# Antibody Fv designs against a Lactococcus DUF3892 domain-containing protein

Target sequence: MANYQITHIRVSDNNATSTEKITHVKILANDPAYTVNDIIGLIQQGHQFFYTTTPYQTTKSFIEVATSSLGNKYIRTKANYTTRDNLLSLPRF

Starting Fv, numbered sequentially along each chain: VH: QVQLVESGGGVVQPGRSLRLSCAASGFTLSGHYMHWVRQAPGKGLEWVAIILYDGSTKYYADSVKGRFTISRDNSKNTLHLQMNSLRAEDTAIYYCARDLDYDDDETVGVALDVWGQGTTVTVSS VL: QSVLTQPPSVSEAPRQRVTISCSGSSSLIESSNVNWYQQFPGKAPKLLIYYNNKRPSGVSDRFSGSKSGTSASLAISGLQSEDEAYYYCAAGDESRDEYVFGGGTKLTVL

Co-folded model of the target and the binder:
């Protein structure tokens, strides 16, 4: 089990307003991009993923798996820590 | 041995430019946010700038914004500070410093765990 | 404009305990993590305490940090002559996108 930092996101639609549109992420200190399905699989294996939007943030914004109204799995910010969902504000690649 | 070594300091006139370098050894710079911190003679520590791991995001103290540029070359394991339009109040020892990587299950934030020995910049007319 | 206030100096006898205070706004102290740095004359600073109360590897358990409200404290027990140095608190300020150091406290061991 490991604790990974997401640094960049790729979206299927440049105008995305939902994290359902995230297709790929990059992980700190790793060069390859990972598909969102890879990340979901790792979360289901008990690995944790987080991001920060500034270096001055004091708590991690953790990632959870969610299911869309159409039944598709995606990633989003875990809401239990009173953290706004700022995942879409990460740098694009 | 984890080490940071600054270079490029010197004596310059106001309005001139200077470029500082910081060489990292014993660790890979690309895994860390990096900082510059300065200390004027007989004074306390003043934070100058931070750069995130890939160079895409940078923050500066108000006192240097628009004049200084932090940059990194991860392939050479080096950090840089381009200082333009230098003023007398920029006179200081300049340290490069490494931000601490992941330590706590929920907590993040700036903490400077490795420091260089500094390079001296003197701006005088 | 963000300010962390420390006493300019403190002193205490060997083997005694001393505390160094650090105060500031709620955004600097309550809402952030406070770090402490030790600096000997002519030397670079060294991280002493991070995230309010954690010690890096190699730092003696004679050093401890705490935070309550808008105040943080560094405590040093069993004072030794080699503890004589400057001590700086520091915290991030997310509202201003900056990192802030206190003014520093000179510790003299009598």
């Amino acid at each position: 089990m490991a604790n990974y930092q997401i640094t960049h996101i790729r979206v299927s639609d440049n105008n995305a307003t939902s994290t359902e549109k995230i297709t790929h992420v990059k992980i700190l200190a790793n060069d390859p991009a990972y598909t969102v399905n890879d990340i979901i699989g790792l979360i289901q294996q008990g690995h944790q993923f987080f991001y920060t939007t500034t270096p001055y943030q004091t708590t991690k914004s953790f990632i959870e798996v969610a299911t869309s109204s159409l039944g598709n799995k995606y990633i989003r910010t875990k809401a239990n820590y009173t953290t706004r969902d700022n995942l879409l504000s990460l740098p694009r690649f | 041995q984890v080490q940071l070594v600054e270079s490029g300091g010197g004596v310059v006139q106001p309005g001139r430019s200077l470029r500082l370098s910081c060489a990292a050894s014993g660790f890979t710079l690309s895994g860390h946010y990096m900082h510059w911190v300065r200390q004027a003679p007989g004074k306390g520590l003043e934070w100058v700038a931070i750069i995130l791991y890939d160079g895409s995001t940078k923050y500066y103290a108000d006192s240097v914004k628009g004049r200084f540029t932090i940059s990194r070359d991860n392939s050479k394991n080096t950090l840089h500070l381009q200082m333009n339009s230098l003023r007398a109040e920029d006179t200081a020892i300049y340290y490069c410093a490494r931000d601490l990587d992941y330590d706590d299950d929920e907590t993040v934030g700036v903490a400077l765990d490795v420091w260089g020995q500094g390079t001296t910049v003197t701006v005088s007319s | 404009q963000s300010v962390l206030t420390q006493p300019p100096s403190v002193s205490e006898a060997p083997r005694q305990r001393v505390t160094i205070s650090c105060s500031g706004s709620s955004s600097l102290i309550e809402s952030s993590n406070v770090n402490w740095y030790q600096q000997f004359p002519g030397k670079a600073p060294k991280l002493l305490i991070y995230y309010n109360n954690k010690r890096p590897s190699g730092v003696s358990d004679r050093f401890s940090g705490s935070k309550s409200g808008t105040s943080a404290s560094l405590a040093i027990s069993g004072l030794q002559s080699e503890d004589e140095a400057y001590y700086y608190c520091a915290a991030g300020d997310e509202s201003r996108d900056e990192y802030v150091f206190g003014g520093g406290t000179k510790l003299t061991v009598l």

All structures and binding effects here are computed estimates that only experiments could confirm.

## VH tyrosine 53 to phenylalanine and valine 108 to glycine; VL asparagine 33 to aspartate

VH Tyr53 in CDR-H2 rests against target Thr7 and Leu28. VH Val108 in CDR-H3 contacts target Thr52, Thr58, Thr59 and Lys60, and pairs backbones with Thr58. VL Asn33 in CDR-L1 also meets that threonine.

The design scores far below the start and has no reliable pose. Glycine may leave a cavity and loosen the paired backbone, though the other swaps could contribute.

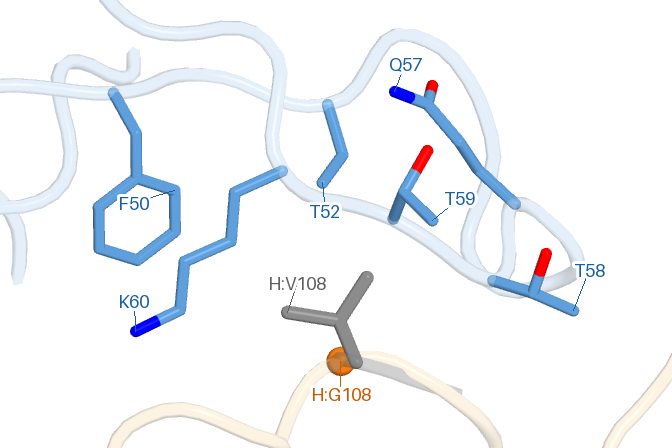
VH valine 108 to glycine, overlaid on the earlier pose near target Thr52, Thr58 and Lys60, with the old side chain gray, the new orange and the target blue. Throughout, dashed lines are the polar contacts of just the one model drawn; the text goes by what most predictions agree on, which may be fewer bonds.

## VH aspartate 104 to serine and glycine 109 to aspartate; VL tyrosine 99 to arginine

In CDR-H3, VH Asp104 hydrogen-bonds through its backbone to target Lys60, and VH Gly109 grazes target Pro55 and Gln57. VL Tyr99 in CDR-L3 brushes target Tyr56.

Predicted binding is much weaker, and the placement is uncertain. Possibly there is no room for a side chain at VH 109.

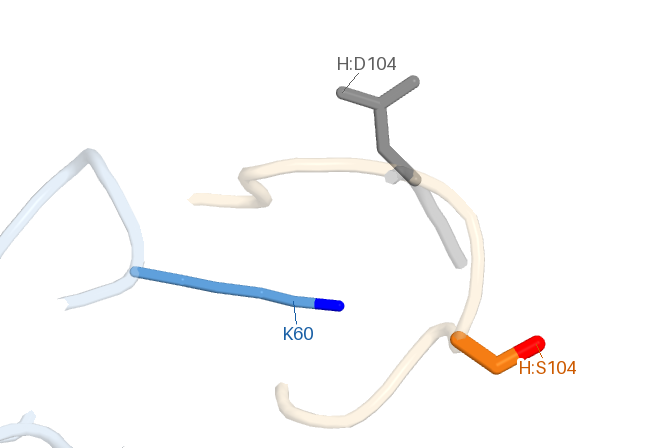
VH aspartate 104 to serine, overlaid on the earlier pose beside target Lys60.

## VH leucine 52 to phenylalanine, tyrosine 102 to leucine and glycine 109 to proline; VL serine 32 to proline

VH Leu52 lies against target Pro55, and VH Tyr102 against target Gln5 and Phe50. VH Gly109 skims target Pro55 and Gln57, and VL Ser32 skims target Thr58.

The calculation strongly disfavors the set and finds no dependable complex. The prolines may distort their loops, and leucine lacks the ring that meets target Phe50.

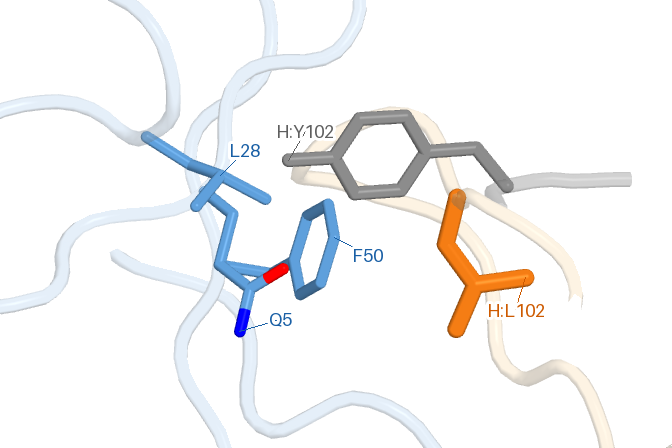
VH tyrosine 102 to leucine, overlaid on the earlier pose with target Gln5, Leu28 and Phe50.

## VL serine 32 to asparagine, asparagine 33 to threonine and glutamate 98 to leucine

VL Asn33 sits against target Thr58, which VL Ser32 only brushes. VL Glu98 lightly touches target Tyr56.

This design also falls far below the start, with its pose unresolved. Asparagine's amide may suit the polar surroundings of target Thr58 better than a branched threonine does.

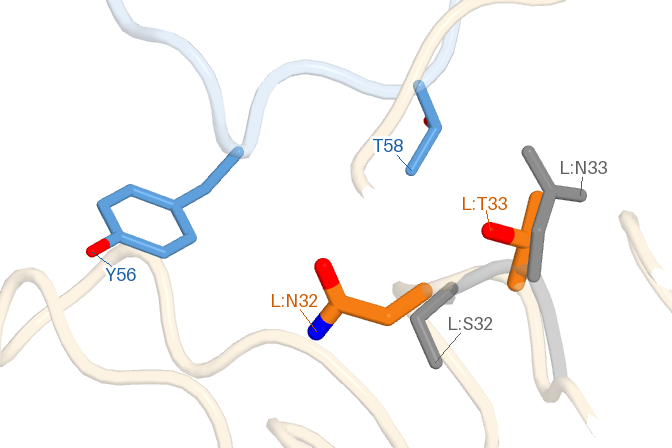
VL serine 32 to asparagine and asparagine 33 to threonine, with target Tyr56 and Thr58.

## VH leucine 29 to phenylalanine and glycine 31 to alanine

Both residues belong to CDR-H1. VH Leu29 makes no consistent target contact, while VH Gly31 grazes target Leu28.

The pair scores above the start and becomes the current lead. VH Phe29 stays off the target, and VH Ala31 lightly touches target Leu28 and Ala29. Such small contact changes explain little. Phenylalanine may anchor the loop better, or alanine may stiffen it.

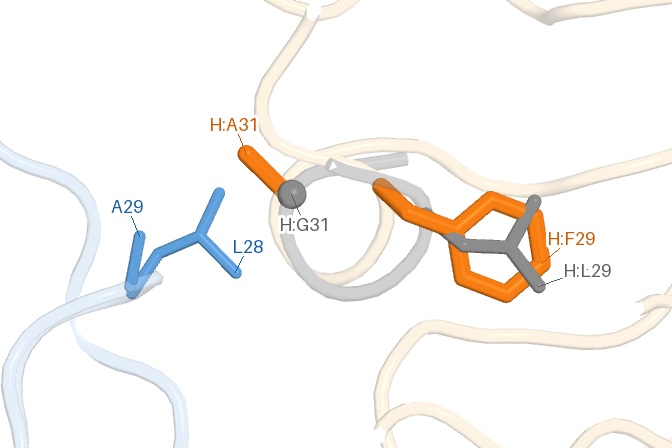
VH glycine 31 to alanine and leucine 29 to phenylalanine, near target Leu28 and Ala29.

## VH tyrosine 53 to glutamate and glutamate 106 to aspartate

VH Tyr53 covers target Thr7 and Leu28. In the current lead, VH Glu106 pairs backbones with target Lys60 and leans on target Phe62.

Predicted binding is far weaker. VH Glu53 keeps target Leu28 but loses Thr7, and VH Asp106 merely brushes target Lys60. VL Glu94 also loses a salt bridge to target Arg84. The lost backbone pairing plausibly costs this pose some of its grip.

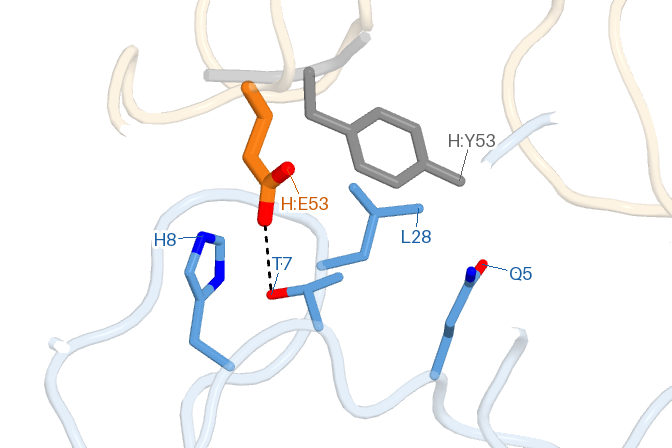
VH tyrosine 53 to glutamate, with target Gln5, Thr7, His8 and Leu28.

## VH tyrosine 53 to arginine and aspartate 103 to leucine; VL serine 31 to isoleucine and asparagine 33 to serine

VH Tyr53 contacts target Thr7 and Leu28, and the VH Asp103 backbone hydrogen-bonds to target Lys60. VL Asn33 bonds to the backbone of target Thr58, a residue VL Ser31 grazes.

The design is heavily disfavored, and no trustworthy pose emerges. Serine may be too short for the Thr58 bond, and leucine removes a negative charge near the target's lysine.

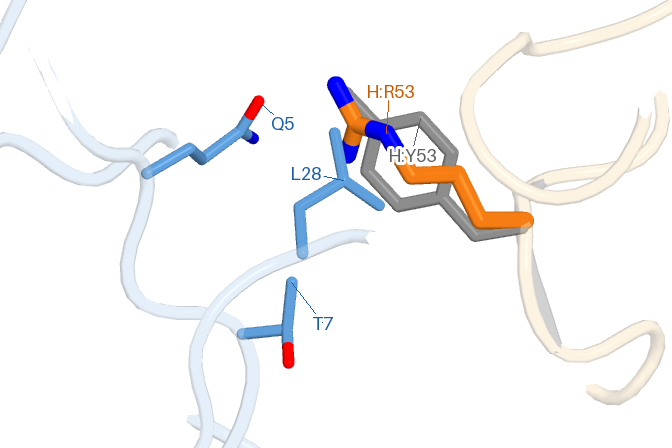
VH tyrosine 53 to arginine, overlaid on the earlier pose with target Gln5, Thr7 and Leu28.

## VH leucine 52 to proline, aspartate 104 to serine and valine 108 to isoleucine; VL serine 31 to aspartate

VH Leu52 meets target Pro55, and VH Val108 nestles among target Thr52 and Thr58 through Lys60. Lighter contacts join VH Asp104 to target Asn3 and Lys60, and VL Ser31 to target Thr58.

It scores far below the current lead, with no clear docking arrangement. Proline could bend CDR-H2, and isoleucine could overfill a site that fits valine.

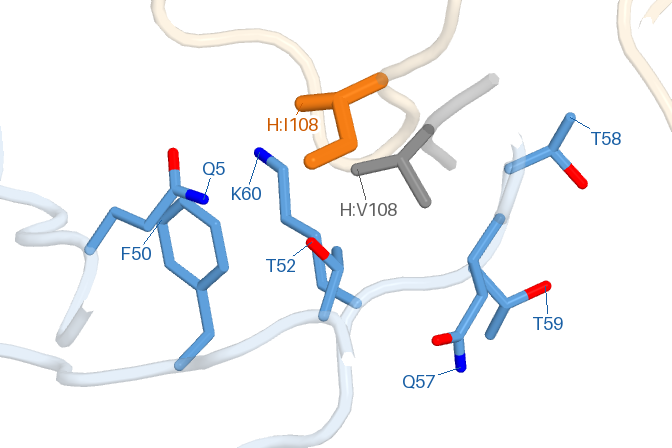
VH valine 108 to isoleucine, with target Phe50, Thr52 and Gln57 through Lys60.

## VH serine 30 to aspartate, tyrosine 33 to tryptophan and glycine 109 to methionine; VL tyrosine 99 to histidine

VH Tyr33 in CDR-H1 presses on target Pro55. VH Ser30 grazes target Leu28, VH Gly109 target Pro55 and Gln57, and VL Tyr99 target Tyr56.

Predicted binding drops sharply, and the pose is unreliable. Tryptophan and methionine both add bulk beside target Pro55, which may crowd it.

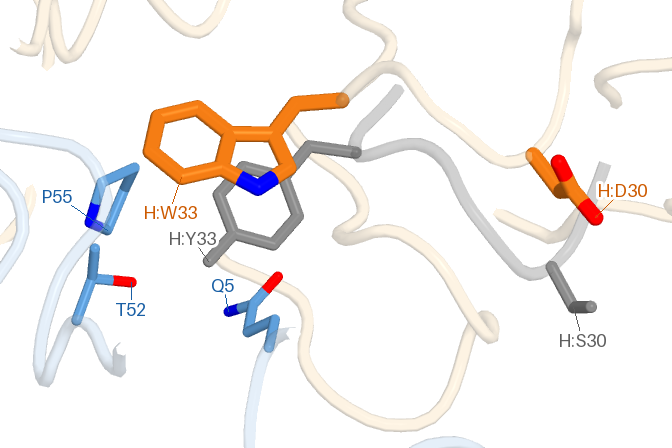
VH tyrosine 33 to tryptophan and serine 30 to aspartate, with target Gln5, Thr52 and Pro55.

## VH aspartate 101 to serine; VL aspartate 97 to alanine and tyrosine 99 to aspartate

VH Asp101 brushes target Leu28. VL Asp97 lies against target Tyr56 and bonds to it through its backbone, while VL Tyr99 just reaches the same residue.

The design scores below the current lead. VH Ser101 skims target Gln5. VL Ala97 still touches target Tyr56 but loses the hydrogen bond, and VL Asp99 gains one. VH Tyr59 loses target Tyr56, and VL Glu94 loses target Arg84. The new bond apparently cannot offset the disturbed packing around the target's tyrosine.

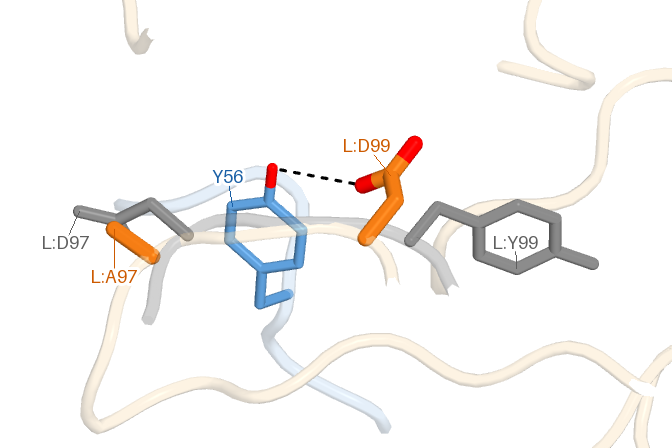
VL aspartate 97 to alanine and tyrosine 99 to aspartate, beside target Tyr56.

## VH serine 30 to lysine, tyrosine 53 to glutamate and glutamate 106 to aspartate; VL aspartate 97 to glutamate

VH Ser30 grazes target Leu28, and VH Tyr53 contacts target Thr7 and Leu28. VH Glu106 engages target Lys60 and Phe62, while VL Asp97 holds target Tyr56.

The calculation favors this design, and all four swaps pass into the current lead. VH Lys30 reaches target Ala29 and forms a salt bridge with target Asp31. VH Glu53 and Asp106 now preserve their predecessors' contacts. VL Glu97 keeps only the backbone bond to target Tyr56, and VL Glu94 loses target Arg84.

VH Glu53 and Asp106 were strongly disfavored as a pair alone, so the difference lies with VH Lys30, VL Glu97 or both. The new salt bridge is a plausible anchor.

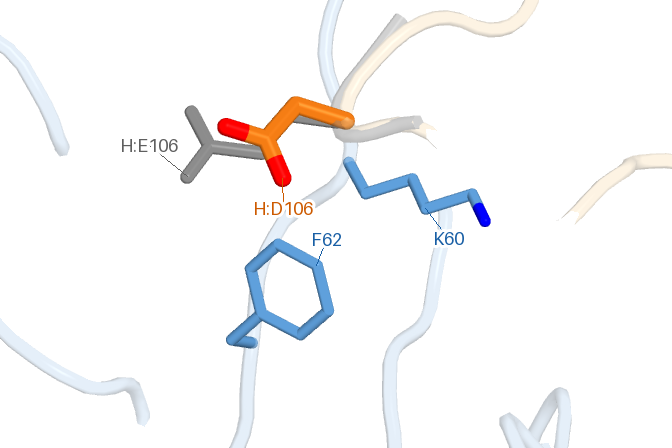
VH glutamate 106 to aspartate, with target Lys60 and Phe62.

## VH tyrosine 33 to tryptophan; VL serine 32 to asparagine

VH Tyr33 rests on target Pro55, and VL Ser32 lightly touches target Thr58.

Predicted binding is much weaker than the current lead's. VH Trp33 still meets target Pro55, and VL Asn32 brushes target Tyr56 and Thr58. VH Tyr102 gains target Lys60, VL Glu98 gains a backbone bond to target Tyr56, and VH Glu53 loses target Thr7. These shifts do not explain so large a drop, though the bigger ring may fit poorly.

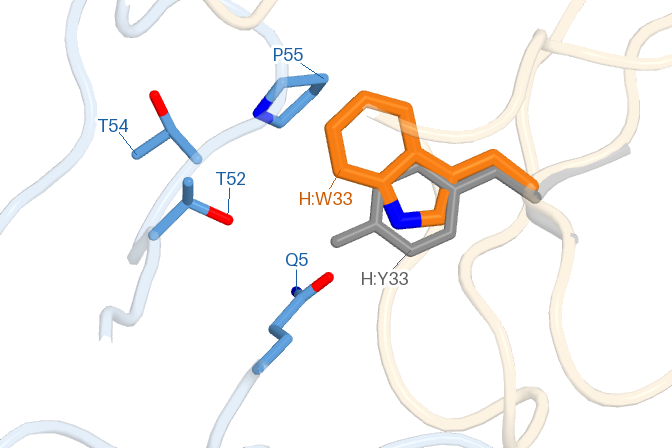
VH tyrosine 33 to tryptophan, with target Gln5, Thr52, Thr54 and Pro55.

## VH alanine 31 to tryptophan, tyrosine 59 to phenylalanine and aspartate 106 to histidine

VH Ala31 skims target Leu28 and Ala29, and VH Tyr59 contacts target Pro55 and Tyr56. VH Asp106 pairs backbones with target Lys60 and touches Phe62.

The design lands far below the current lead and cannot be placed with confidence. Tryptophan may be too bulky here, and histidine gives up an acidic group near the target's lysine.

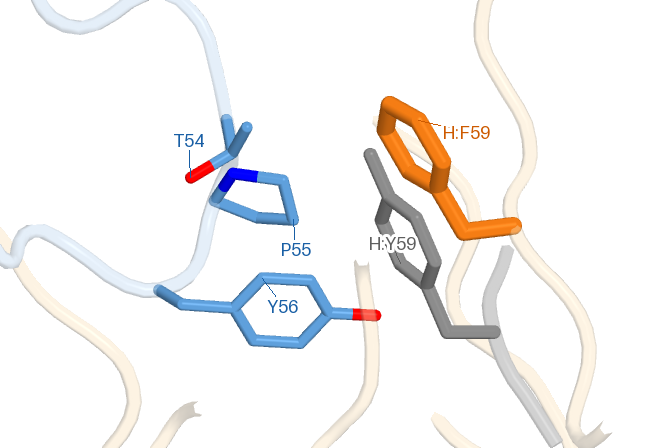
VH tyrosine 59 to phenylalanine, with target Thr54, Pro55 and Tyr56.

## VH alanine 31 to glycine, tyrosine 33 to aspartate, aspartate 105 to leucine and threonine 107 to glycine

VH Ala31 grazes target Leu28 and Ala29, and VH Tyr33 covers target Pro55. The VH Asp105 backbone bonds to target Lys60, while VH Thr107 brushes target Thr58 and Lys60.

These swaps are strongly disfavored and leave the pose in doubt. Aspartate is a poor partner for a nonpolar proline ring, and the glycines may loosen both loops.

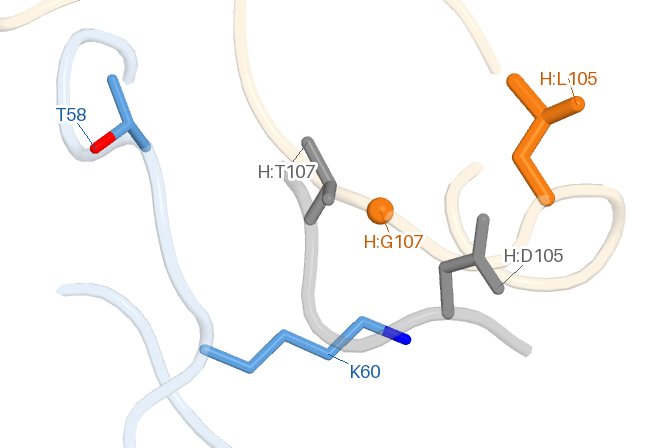
VH aspartate 105 to leucine and threonine 107 to glycine, overlaid on the earlier pose with target Thr58 and Lys60.

## VH tyrosine 33 to isoleucine; VL serine 31 to leucine and glutamate 98 to lysine

VH Tyr33 lies against target Pro55. VL Ser31 and Glu98 make glancing contact with target Thr58 and Tyr56, respectively.

Predicted binding falls steeply, without a credible pose. Every design replacing VH Tyr33 fares badly, suggesting that tyrosine's particular size and flat face suit target Pro55, although none changes it alone.

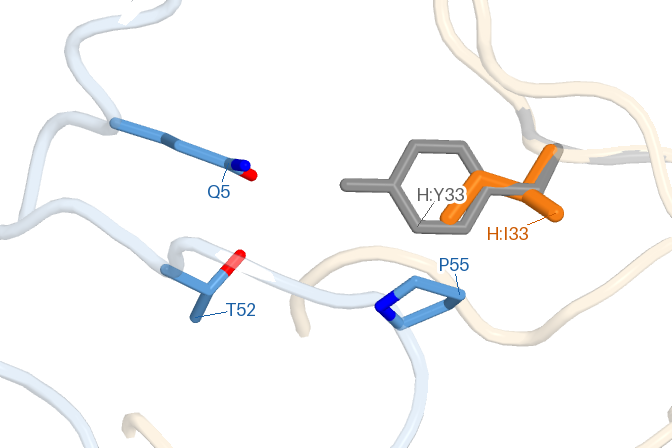
VH tyrosine 33 to isoleucine, overlaid on the earlier pose with target Gln5, Thr52 and Pro55.

## VH leucine 100 to isoleucine and threonine 107 to serine; VL glutamate 98 to glutamine

VH Leu100 in CDR-H3 has no lasting target contact. VH Thr107 brushes target Thr58 and Lys60, and VL Glu98 brushes target Tyr56.

The design scores above the current lead and replaces it. Each new residue keeps the old contact pattern, while VH Val108 adds target Gln57. These conservative swaps may let CDR-H3 settle more closely, but none can be credited individually.

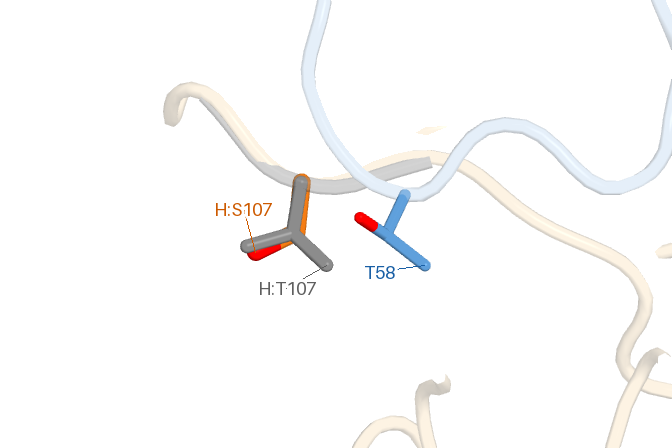
VH threonine 107 to serine, beside target Thr58.

## What the predictions favor against this target

The last design is the best overall, with a confidently modelled interface and far stronger predicted binding than the start. It carries VH Phe29, Lys30, Ala31, Glu53, Ile100, Asp106 and Ser107, plus VL Glu97 and Gln98.

Final sequence: VH: QVQLVESGGGVVQPGRSLRLSCAASGFTFKAHYMHWVRQAPGKGLEWVAIILEDGSTKYYADSVKGRFTISRDNSKNTLHLQMNSLRAEDTAIYYCARDIDYDDDDSVGVALDVWGQGTTVTVSS VL: QSVLTQPPSVSEAPRQRVTISCSGSSSLIESSNVNWYQQFPGKAPKLLIYYNNKRPSGVSDRFSGSKSGTSASLAISGLQSEDEAYYYCAAGDESREQYVFGGGTKLTVL

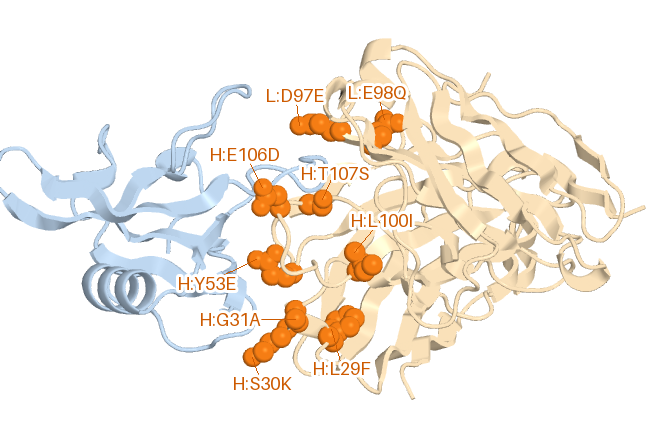
The whole final complex, with the target pale blue, the binder pale orange and side chains that differ from the start as orange spheres.

The predictions favor a close fit around the target loop from Thr52 to Lys60. Target Pro55 takes aromatic and aliphatic partners: VH Tyr33, Ile50, Leu52, Tyr59 and Val110. Compact VH Val108 fits along the loop and pairs backbones with target Thr58, which VL Asn33 also hydrogen-bonds. Acidic VH Asp103, Asp105 and Asp106 hold target Lys60 through their backbones, while VL Glu94 and Glu97 bond to target Thr54 and Tyr56.

Around this core, the modelled interface pairs aromatic VH Tyr102 with target Phe50, the polar VH Tyr33 and Asp54 with target Gln5 and His8, and positive VH Lys30 with target Asp31.

The calculations favor refining the edges while preserving the core. They argue against replacing VH Tyr33, Leu52, Val108, Gly109 or VL Asn33, putting prolines in the contact loops, or trading CDR-H3 acids for hydrophobic residues. Because every design combines swaps, these cautions describe patterns rather than isolated effects.